Target, a DUF2247 family protein from Pseudomonas: MEPFKVLIELGLLNWSCIWLGFNRGWVSRENVYDYAISLLEGGEFSENVAVLAGGRDLDEKEFESLILREIKSDDQVESLDKWRLAHLLCIASSSDSLDEKVCKLQEVYAEFGYPEDMISCSIYSSEHVCPLEAMNAVIKKLKQKMLPFQS

Starting binder, a nanobody (VHH): DVQLVESGGGLVQPGGSLRLSCAASGFTGTLLFMGWFRQAPGKEREFIGAIRIRPGTTFYAVSVKGRFTISRDNSKNTLYLQMNSLRPEDTAVYYCAANLENPVTGPKRLYWGQGTLVTVSS

In silico complex, binder last:
């Protein structure tokens, strides 16, 4: 499963998160069109969202402009945490071997700039903790922050 | 200029069916998207369903999924909405909308029809 699909299923996406993901290569043009469709299906519509839902052939400038006009807040820290949660959940839910999961975890740690709450996820940590157990603790903390009514 | 003309609205009993049509004309670009919206008295306009012309995928609002079906006649640029198992809460003015590619400036907005009234009442 890809990180975009994790976030859409969790209901954590907004346009700021989409924009960040697009610039980082985590969101394709097709993902943006699918997100716009999901908003329309849920009863949220604006003219810009409807244009994006039908806009497979938009030029790059117009496509980016439509996304930017939909952004209501600039919370890049929150958006990065959402993407980090999605990447970690993809590792956790995969059928990869334990060694492959640990390897991918190191890549996520680097990709997100070595977050302080992931120090124990590093294979070079002096704490001698299982990296995947540390990952599960980070997932739990991020979920509690973003999904407080998950009971 | 672009014109969208809806037809097929009327009075129908609960549980009944109705088919709406939307004829599109007067455009010089390529259709990207055609869809149906509705507006009940005192409420905001609501998305019902649409077709993305390429690849021809249909999608629907949760409130109507399984009851409403969208189809298109490519030769006539006509969009249809088949409404089955109608309920009183489906009473609204139904609007057709289209998004078109403009080769010079690109698409910037939806074009809207005038609407057709559907009343579901016993």
């Amino acid at each position: 499963m890809e990180p975009f699909k994790v976030l859409i299923e969790l209901g954590l996406l907004n346009w700021s998160c989409i924009w960040l993901g697009f610039n980082r290569g985590w969101v394709s043009r097709e993902n943006v069109y699918d997100y716009a469709i999901s908003l329309l299906e849920g009863g949220e519509f604006s003219e810009n969202v409807a244009v994006l839902a039908g806009g497979r052939d938009l030029d790059e400038k117009e496509f980016e402009s439509l996304i930017l006009r939909e952004i209501k807040s600039d919370d890049q820290v929150e958006s990065l945490d959402k993407w980090r949660l999605a990447h970690l959940l993809c590792i956790a839910s995969s059928s990869d071997s334990l060694d492959e999961k640990v390897c991918k975890l190191q890549e996520v740690y680097a990709e997100f700039g070595y977050p302080e709450d992931m120090i124990s996820c590093s294979i070079y940590s002096s704490e001698h903790v299982c990296p995947l157990e540390a990952m599960n603790a980070v997932i739990k903390k991020l979920k509690q922050k973003m999904l407080p009514f998950q009971s | 200029d672009v014109q969208l003309v809806e037809s097929g609205g009327g009075l129908v009993q609960p549980g009944g069916s109705l088919r709406l049509s939307c004829a599109a004309s007067g455009f010089t670009g390529t259709l990207l998207f055609m869809g149906w919206f509705r507006q009940a008295p005192g409420k905001e306009r609501e998305f019902i369903g649409a077709i993305r012309i390429r690849p021809g995928t249909t999608f629907y609002a949760v409130s109507v999924k399984g009851r409403f079906t969208i189809s298109r006649d490519n030769s006539k640029n006509t969009l249809y909405l088949q409404m089955n198992s109608l309920r009183p809460e489906d009473t609204a003015v139904y609007y057709c909308a289209a998004n078109l590619e403009n080769p010079v400036t690109g698409p910037k907005r939806l074009y809207w029809g005038q609407g057709t009234l559907v009343t579901v009442s016993s």

The site spans helices and loops of the target. I37, L40, F45, A50, V51 and A53 offer nonpolar surface, while a loop running from R56 through D57, L58 and D59 forms a mostly acidic patch with nearby E62. All structures and binding effects here are computed, not measured. Residues are numbered sequentially along each chain, not by an antibody scheme, and every swap is in the binder.

The first variant, L110->V in CDR3, is predicted to diminish binding. The leucine rests against target A50, and a shorter, beta-branched valine may reach it less well. The variant cannot be placed reliably on the target, so that explanation is tentative. The starting design remains the current lead.

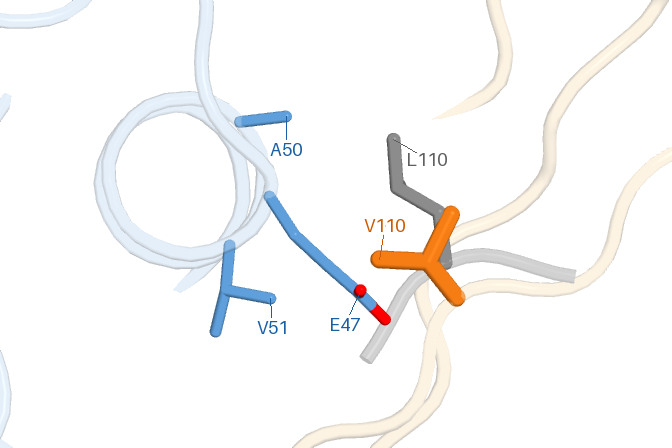
L110->V laid onto the earlier pose near target E47, A50 and V51, with the old side chain gray, the new one orange and target residues blue. Throughout, dashed lines are the polar contacts of just the one model drawn; a bond that most other predictions lack is treated as absent in the text.

With F33->L in CDR1 plus E101->R and K108->P in CDR3, predicted affinity rises, and this variant becomes the current lead. Binder E101 puts a negative charge near target D57, whereas arginine hydrogen-bonds to the D57 backbone and forms a salt bridge with target E62. Binder K108 only grazes target V51, while proline packs against V51 and L58. Binder L33 keeps the phenylalanine's contacts with target A53 and G54, and binder L110 picks up target F45. Better charge matching plausibly helps, but this variant cannot separate the swaps.

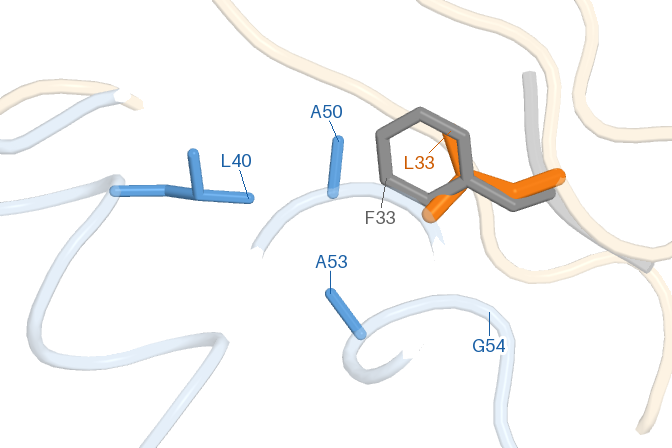
F33->L beside target L40, A50, A53 and G54.

R52->K in CDR2 brings a predicted loss. Lysine keeps the hydrogen bond to the target's A53 backbone and the contact with G54, but not the salt bridge with E30. Binder L110 also loses a backbone hydrogen bond to target E47. Since the charge is unchanged, arginine's longer reach and broader hydrogen-bonding group probably matter.

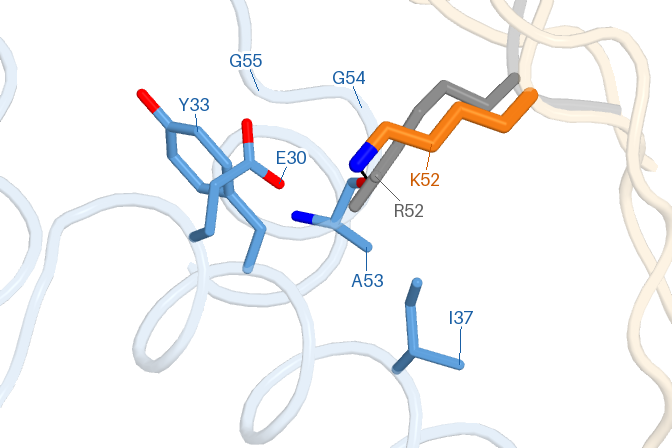
R52->K with target E30, Y33, I37, A53 and G54.

N99->L in CDR3 is predicted to boost binding and is carried forward. Asparagine hydrogen-bonds to the backbone of target V51; leucine packs against that residue instead, while binder L32 loses touch with target G54. A polar amide may be a poor match for this nonpolar spot even with a hydrogen bond.

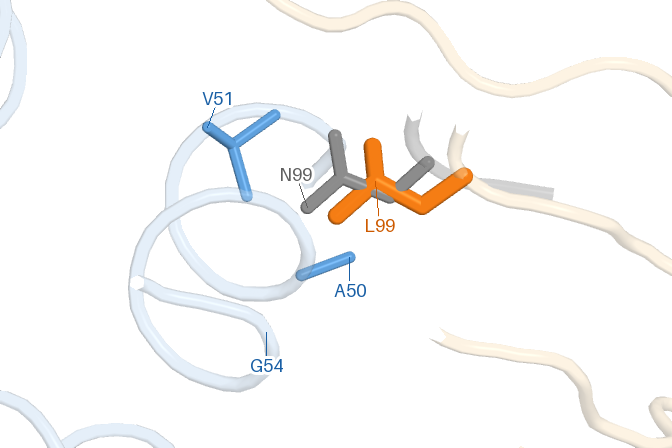
N99->L beside target A50, V51 and G54.

Combining T30->H, R52->F and R101->M, one swap in each CDR, makes predicted affinity fall. Methionine touches target V51 but gives up the arginine's bonds to E62 and the D57 backbone. Phenylalanine trades a hydrogen bond to target A53 for packing on I37, A53 and G54. Binder T30 only brushes target D57, and histidine finds no lasting partner. The binder also shifts on the target. Lost polar bonds are a likely cost, though no single swap can be blamed.

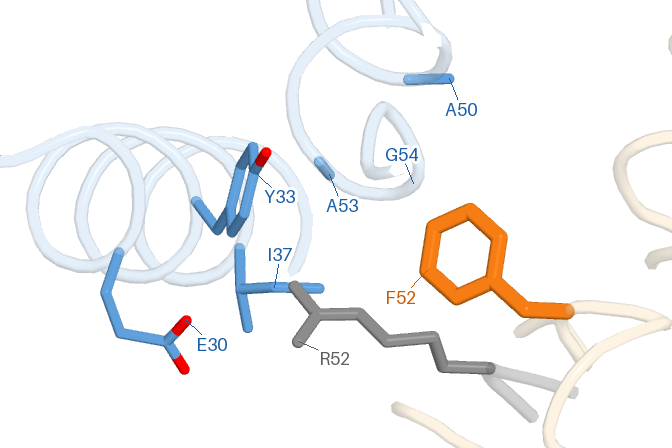
R52->F with target E30, Y33, I37, A53 and G54.

L32->V in CDR1 gives a predicted loss. In the current lead the leucine lies against target D57, whereas valine meets G54. Contacts also disappear between binder R54 and target R56, and between binder L110 and target A50. Leucine's extra length may help seat CDR1 against the target loop.

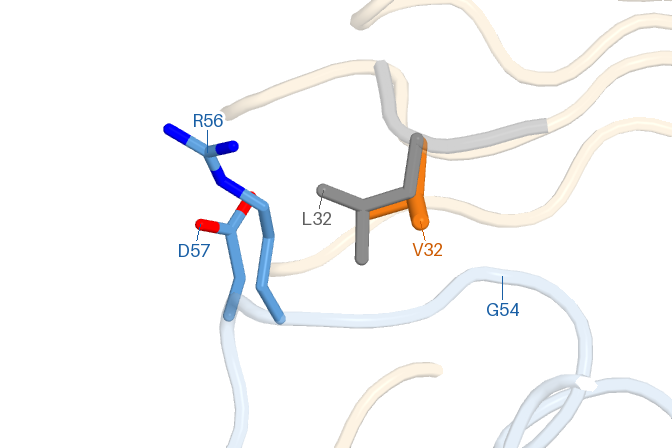
L32->V near target G54, R56 and D57.

With L110->P, predicted affinity falls sharply. Leucine here packs against target F45, E47 and A50, and its backbone hydrogen-bonds to E47. Proline retains only the E47 packing, and binder W112 comes away from target F45. Proline has no backbone NH and restricts the chain's shape, which could explain losing both the bond and the nearby packing.

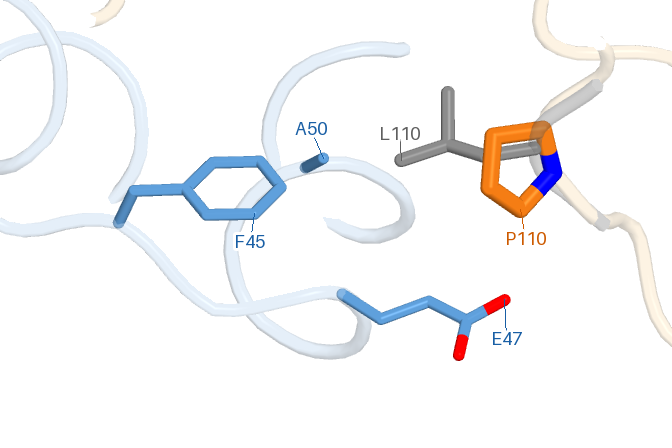
L110->P beside target F45, E47 and A50.

L33->N is predicted to diminish binding greatly. Leucine sits on target G54, while asparagine hardly reaches A53 or G54, and binder L110 loses target A50. Alanine and glycine leave a shallow surface that a nonpolar side chain can cover; an amide there probably sheds water with little in return.

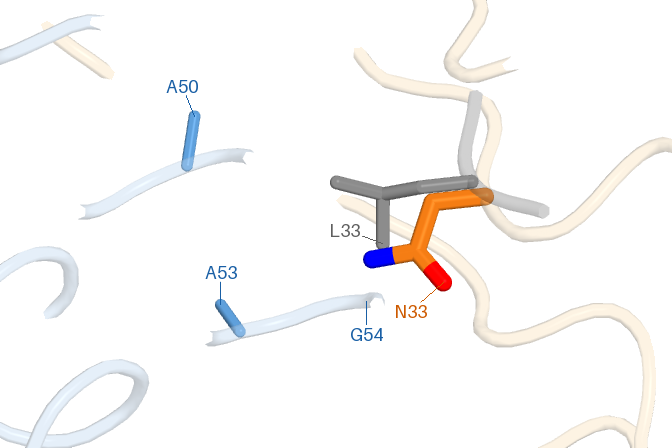
L33->N near target A50, A53 and G54.

L99->G yields a predicted gain and becomes the current lead. Glycine gives up the packing on target V51 and has no stable contact of its own. Elsewhere, binder T30, L32 and R52 gain contacts with target D57, L58 and I37, respectively. Binder F59 loses target E41, binder P108 loses target V51, and the backbone bond from binder L110 to target E47 goes. Removing the side chain may let the loops settle differently, but these mixed changes do not clearly explain the gain.

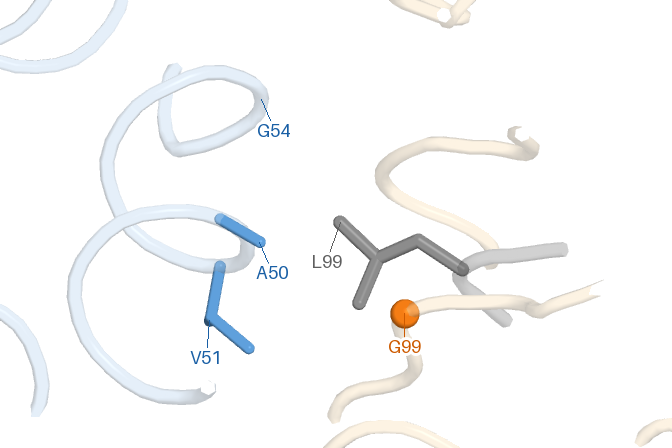
L99->G with target A50, V51 and G54.

L110->Q produces a large predicted loss. Leucine now nestles among target F45, E47, A50 and V51, of which glutamine keeps only E47. Binder L32 and R101 both lose target L58 as well. Glutamine imposes none of proline's backbone limits, so the nonpolar side chain itself appears important.

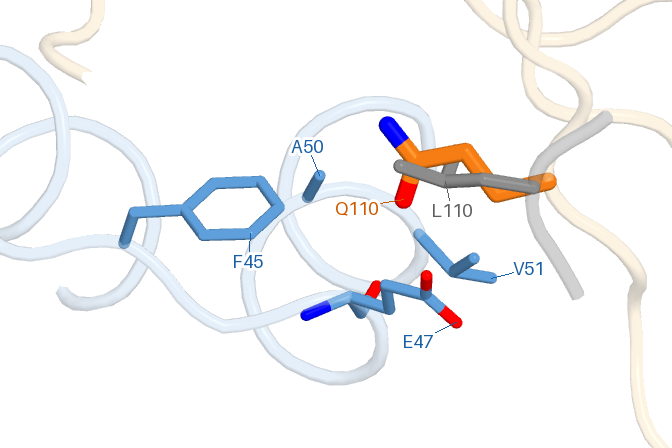
L110->Q among target F45, E47, A50 and V51.

Predicted affinity falls when P55->Q and F59->M in CDR2 accompany P107->Y in CDR3. Glutamine touches target R56 as proline does. Methionine keeps target I37 but exchanges L40 for E41 and A53. Where binder P107 skims target R69, tyrosine hydrogen-bonds to N48 and R69 and packs against L66 and R69. Meanwhile binder L32 loses target D57, and binder R52 trades its hydrogen bond to target A53 for packing. The added contacts apparently do not cover the costs, whose source is unresolved.

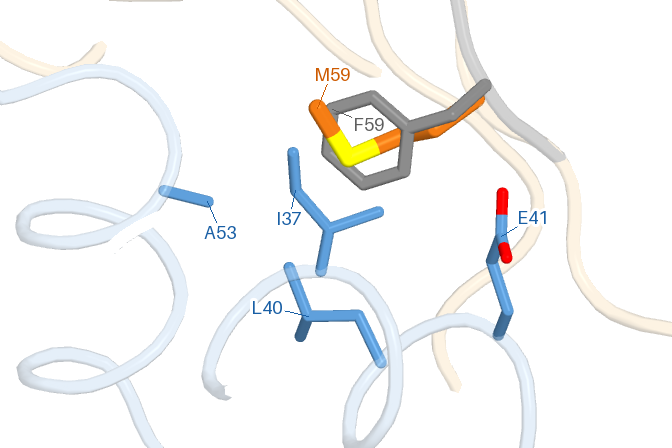
F59->M beside target I37, L40, E41 and A53.

R101->E, which restores the starting residue, is predicted to diminish binding. In the current lead, arginine forms salt bridges with target D59 and E62. Glutamate still touches target L58 and hydrogen-bonds to the D59 backbone, but loses the bridges and sets its negative charge beside that of D59. This isolated swap supports the inference that the acidic patch favors a positive partner at binder position 101.

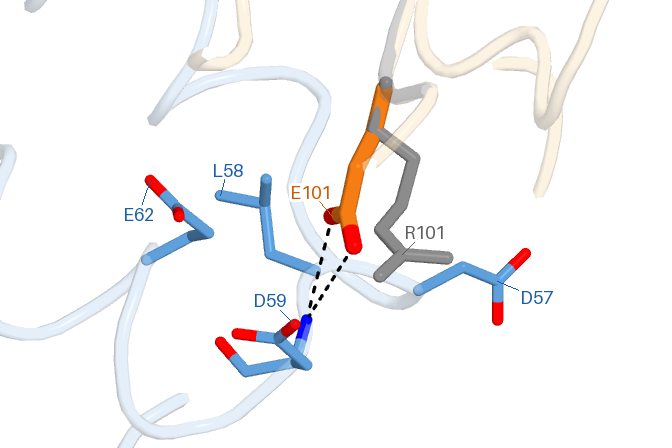
R101->E with target D57, L58, D59 and E62.

Together, L33->M, F59->M and L110->R make predicted affinity fall steeply. The binder adopts a different pose. Arginine leaves the leucine's patch around target F45 and A50 for a salt bridge with D57 and hydrogen bonds to Y33 and nearby target backbone. Binder residue 33 moves from target A53 and G54 to L40, F45 and A50, and binder residue 59 from target I37 and L40 to F45, S46 and E47. Losing the leucine at 110 is a plausible cause, given earlier variants, but is not isolated here.

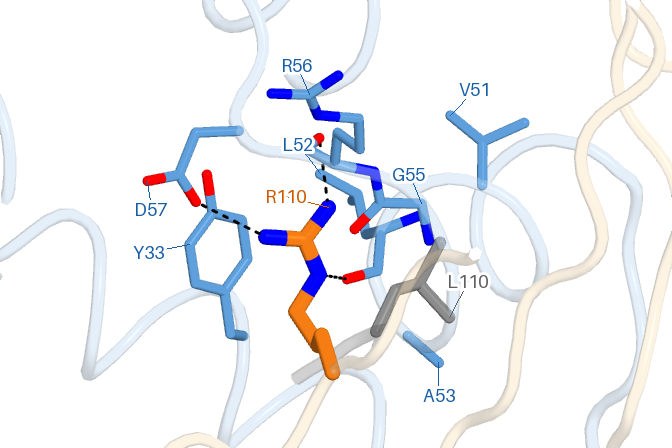
L110->R, with the old binder laid onto the new pose, near target Y33, L52, A53, R56 and D57.

L32->Q comes with a predicted loss. Leucine packs against target D57 and L58, whereas glutamine makes only glancing contact from G54 through L58. Read alongside the valine variant, this suggests the position needs both reach and nonpolar character.

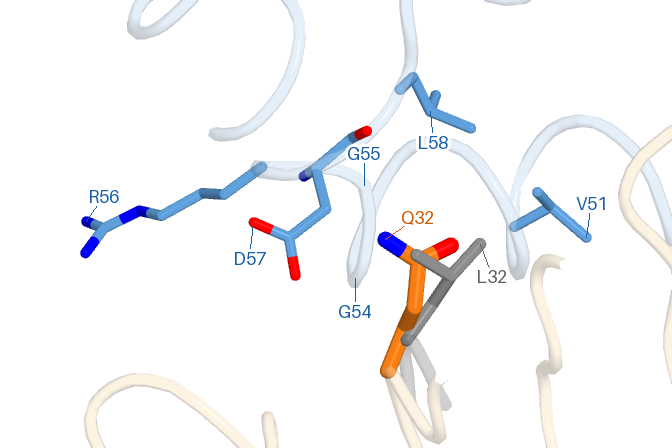
L32->Q alongside target V51 and G54 through L58.

R54->A in CDR2 leaves predicted affinity about the same, and the current lead stands. Alanine still touches target R56. It loses the packing and salt bridge with target D57, but also removes a positive charge from beside R56. The effects may cancel, or the bridge may contribute little.

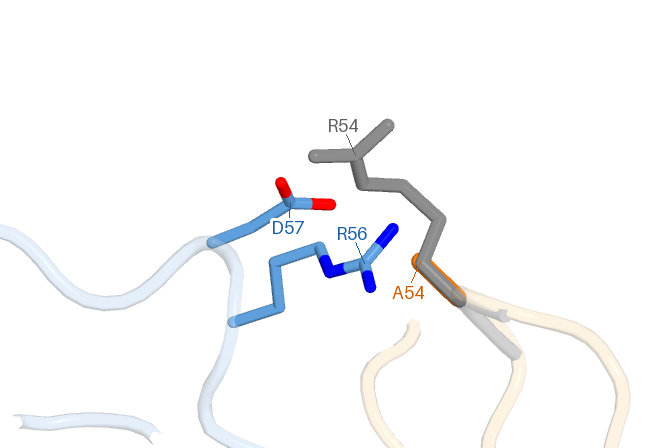
R54->A beside target R56 and D57.

The best design overall carries F33->L, N99->G, E101->R and K108->P. It shows a large predicted gain over the start, and its interface is modelled with confidence.

Final sequence: DVQLVESGGGLVQPGGSLRLSCAASGFTGTLLLMGWFRQAPGKEREFIGAIRIRPGTTFYAVSVKGRFTISRDNSKNTLYLQMNSLRPEDTAVYYCAAGLRNPVTGPPRLYWGQGTLVTVSS

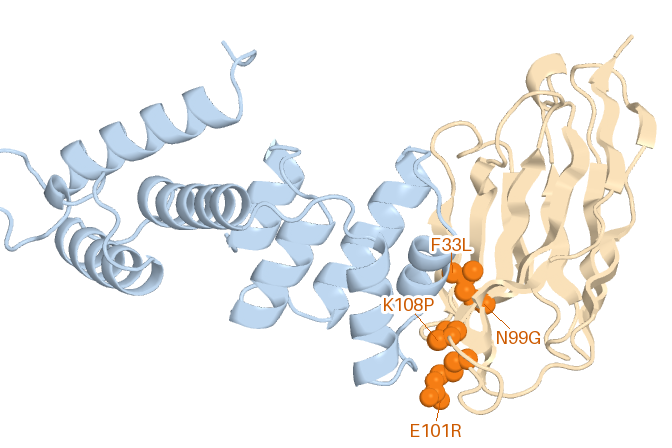
The whole final complex, with the target pale blue, the binder pale orange and side chains that differ from the start as orange spheres.

The predictions favor a binder that covers this target's nonpolar surface and meets its acidic patch with positive charge. The clearest preferences are leucine at binder 110, against target F45, E47, A50 and V51, and a nonpolar residue such as leucine at binder 33, over target A53 and G54. They also favor leucine at binder 32 against target D57 and L58, arginine at binder 101 facing target D59 and E62, arginine over lysine at binder 52, and glycine over leucine or asparagine at binder 99. Binder F37, F47, F59, P108 and W112 complete the modelled packing, though none is tested alone, and binder 54 tolerates alanine. The swaps to avoid, on these predictions, are polar residues at binder 32, 33 or 110, valine at 32 or 110, proline at 110 and a negative charge at 101.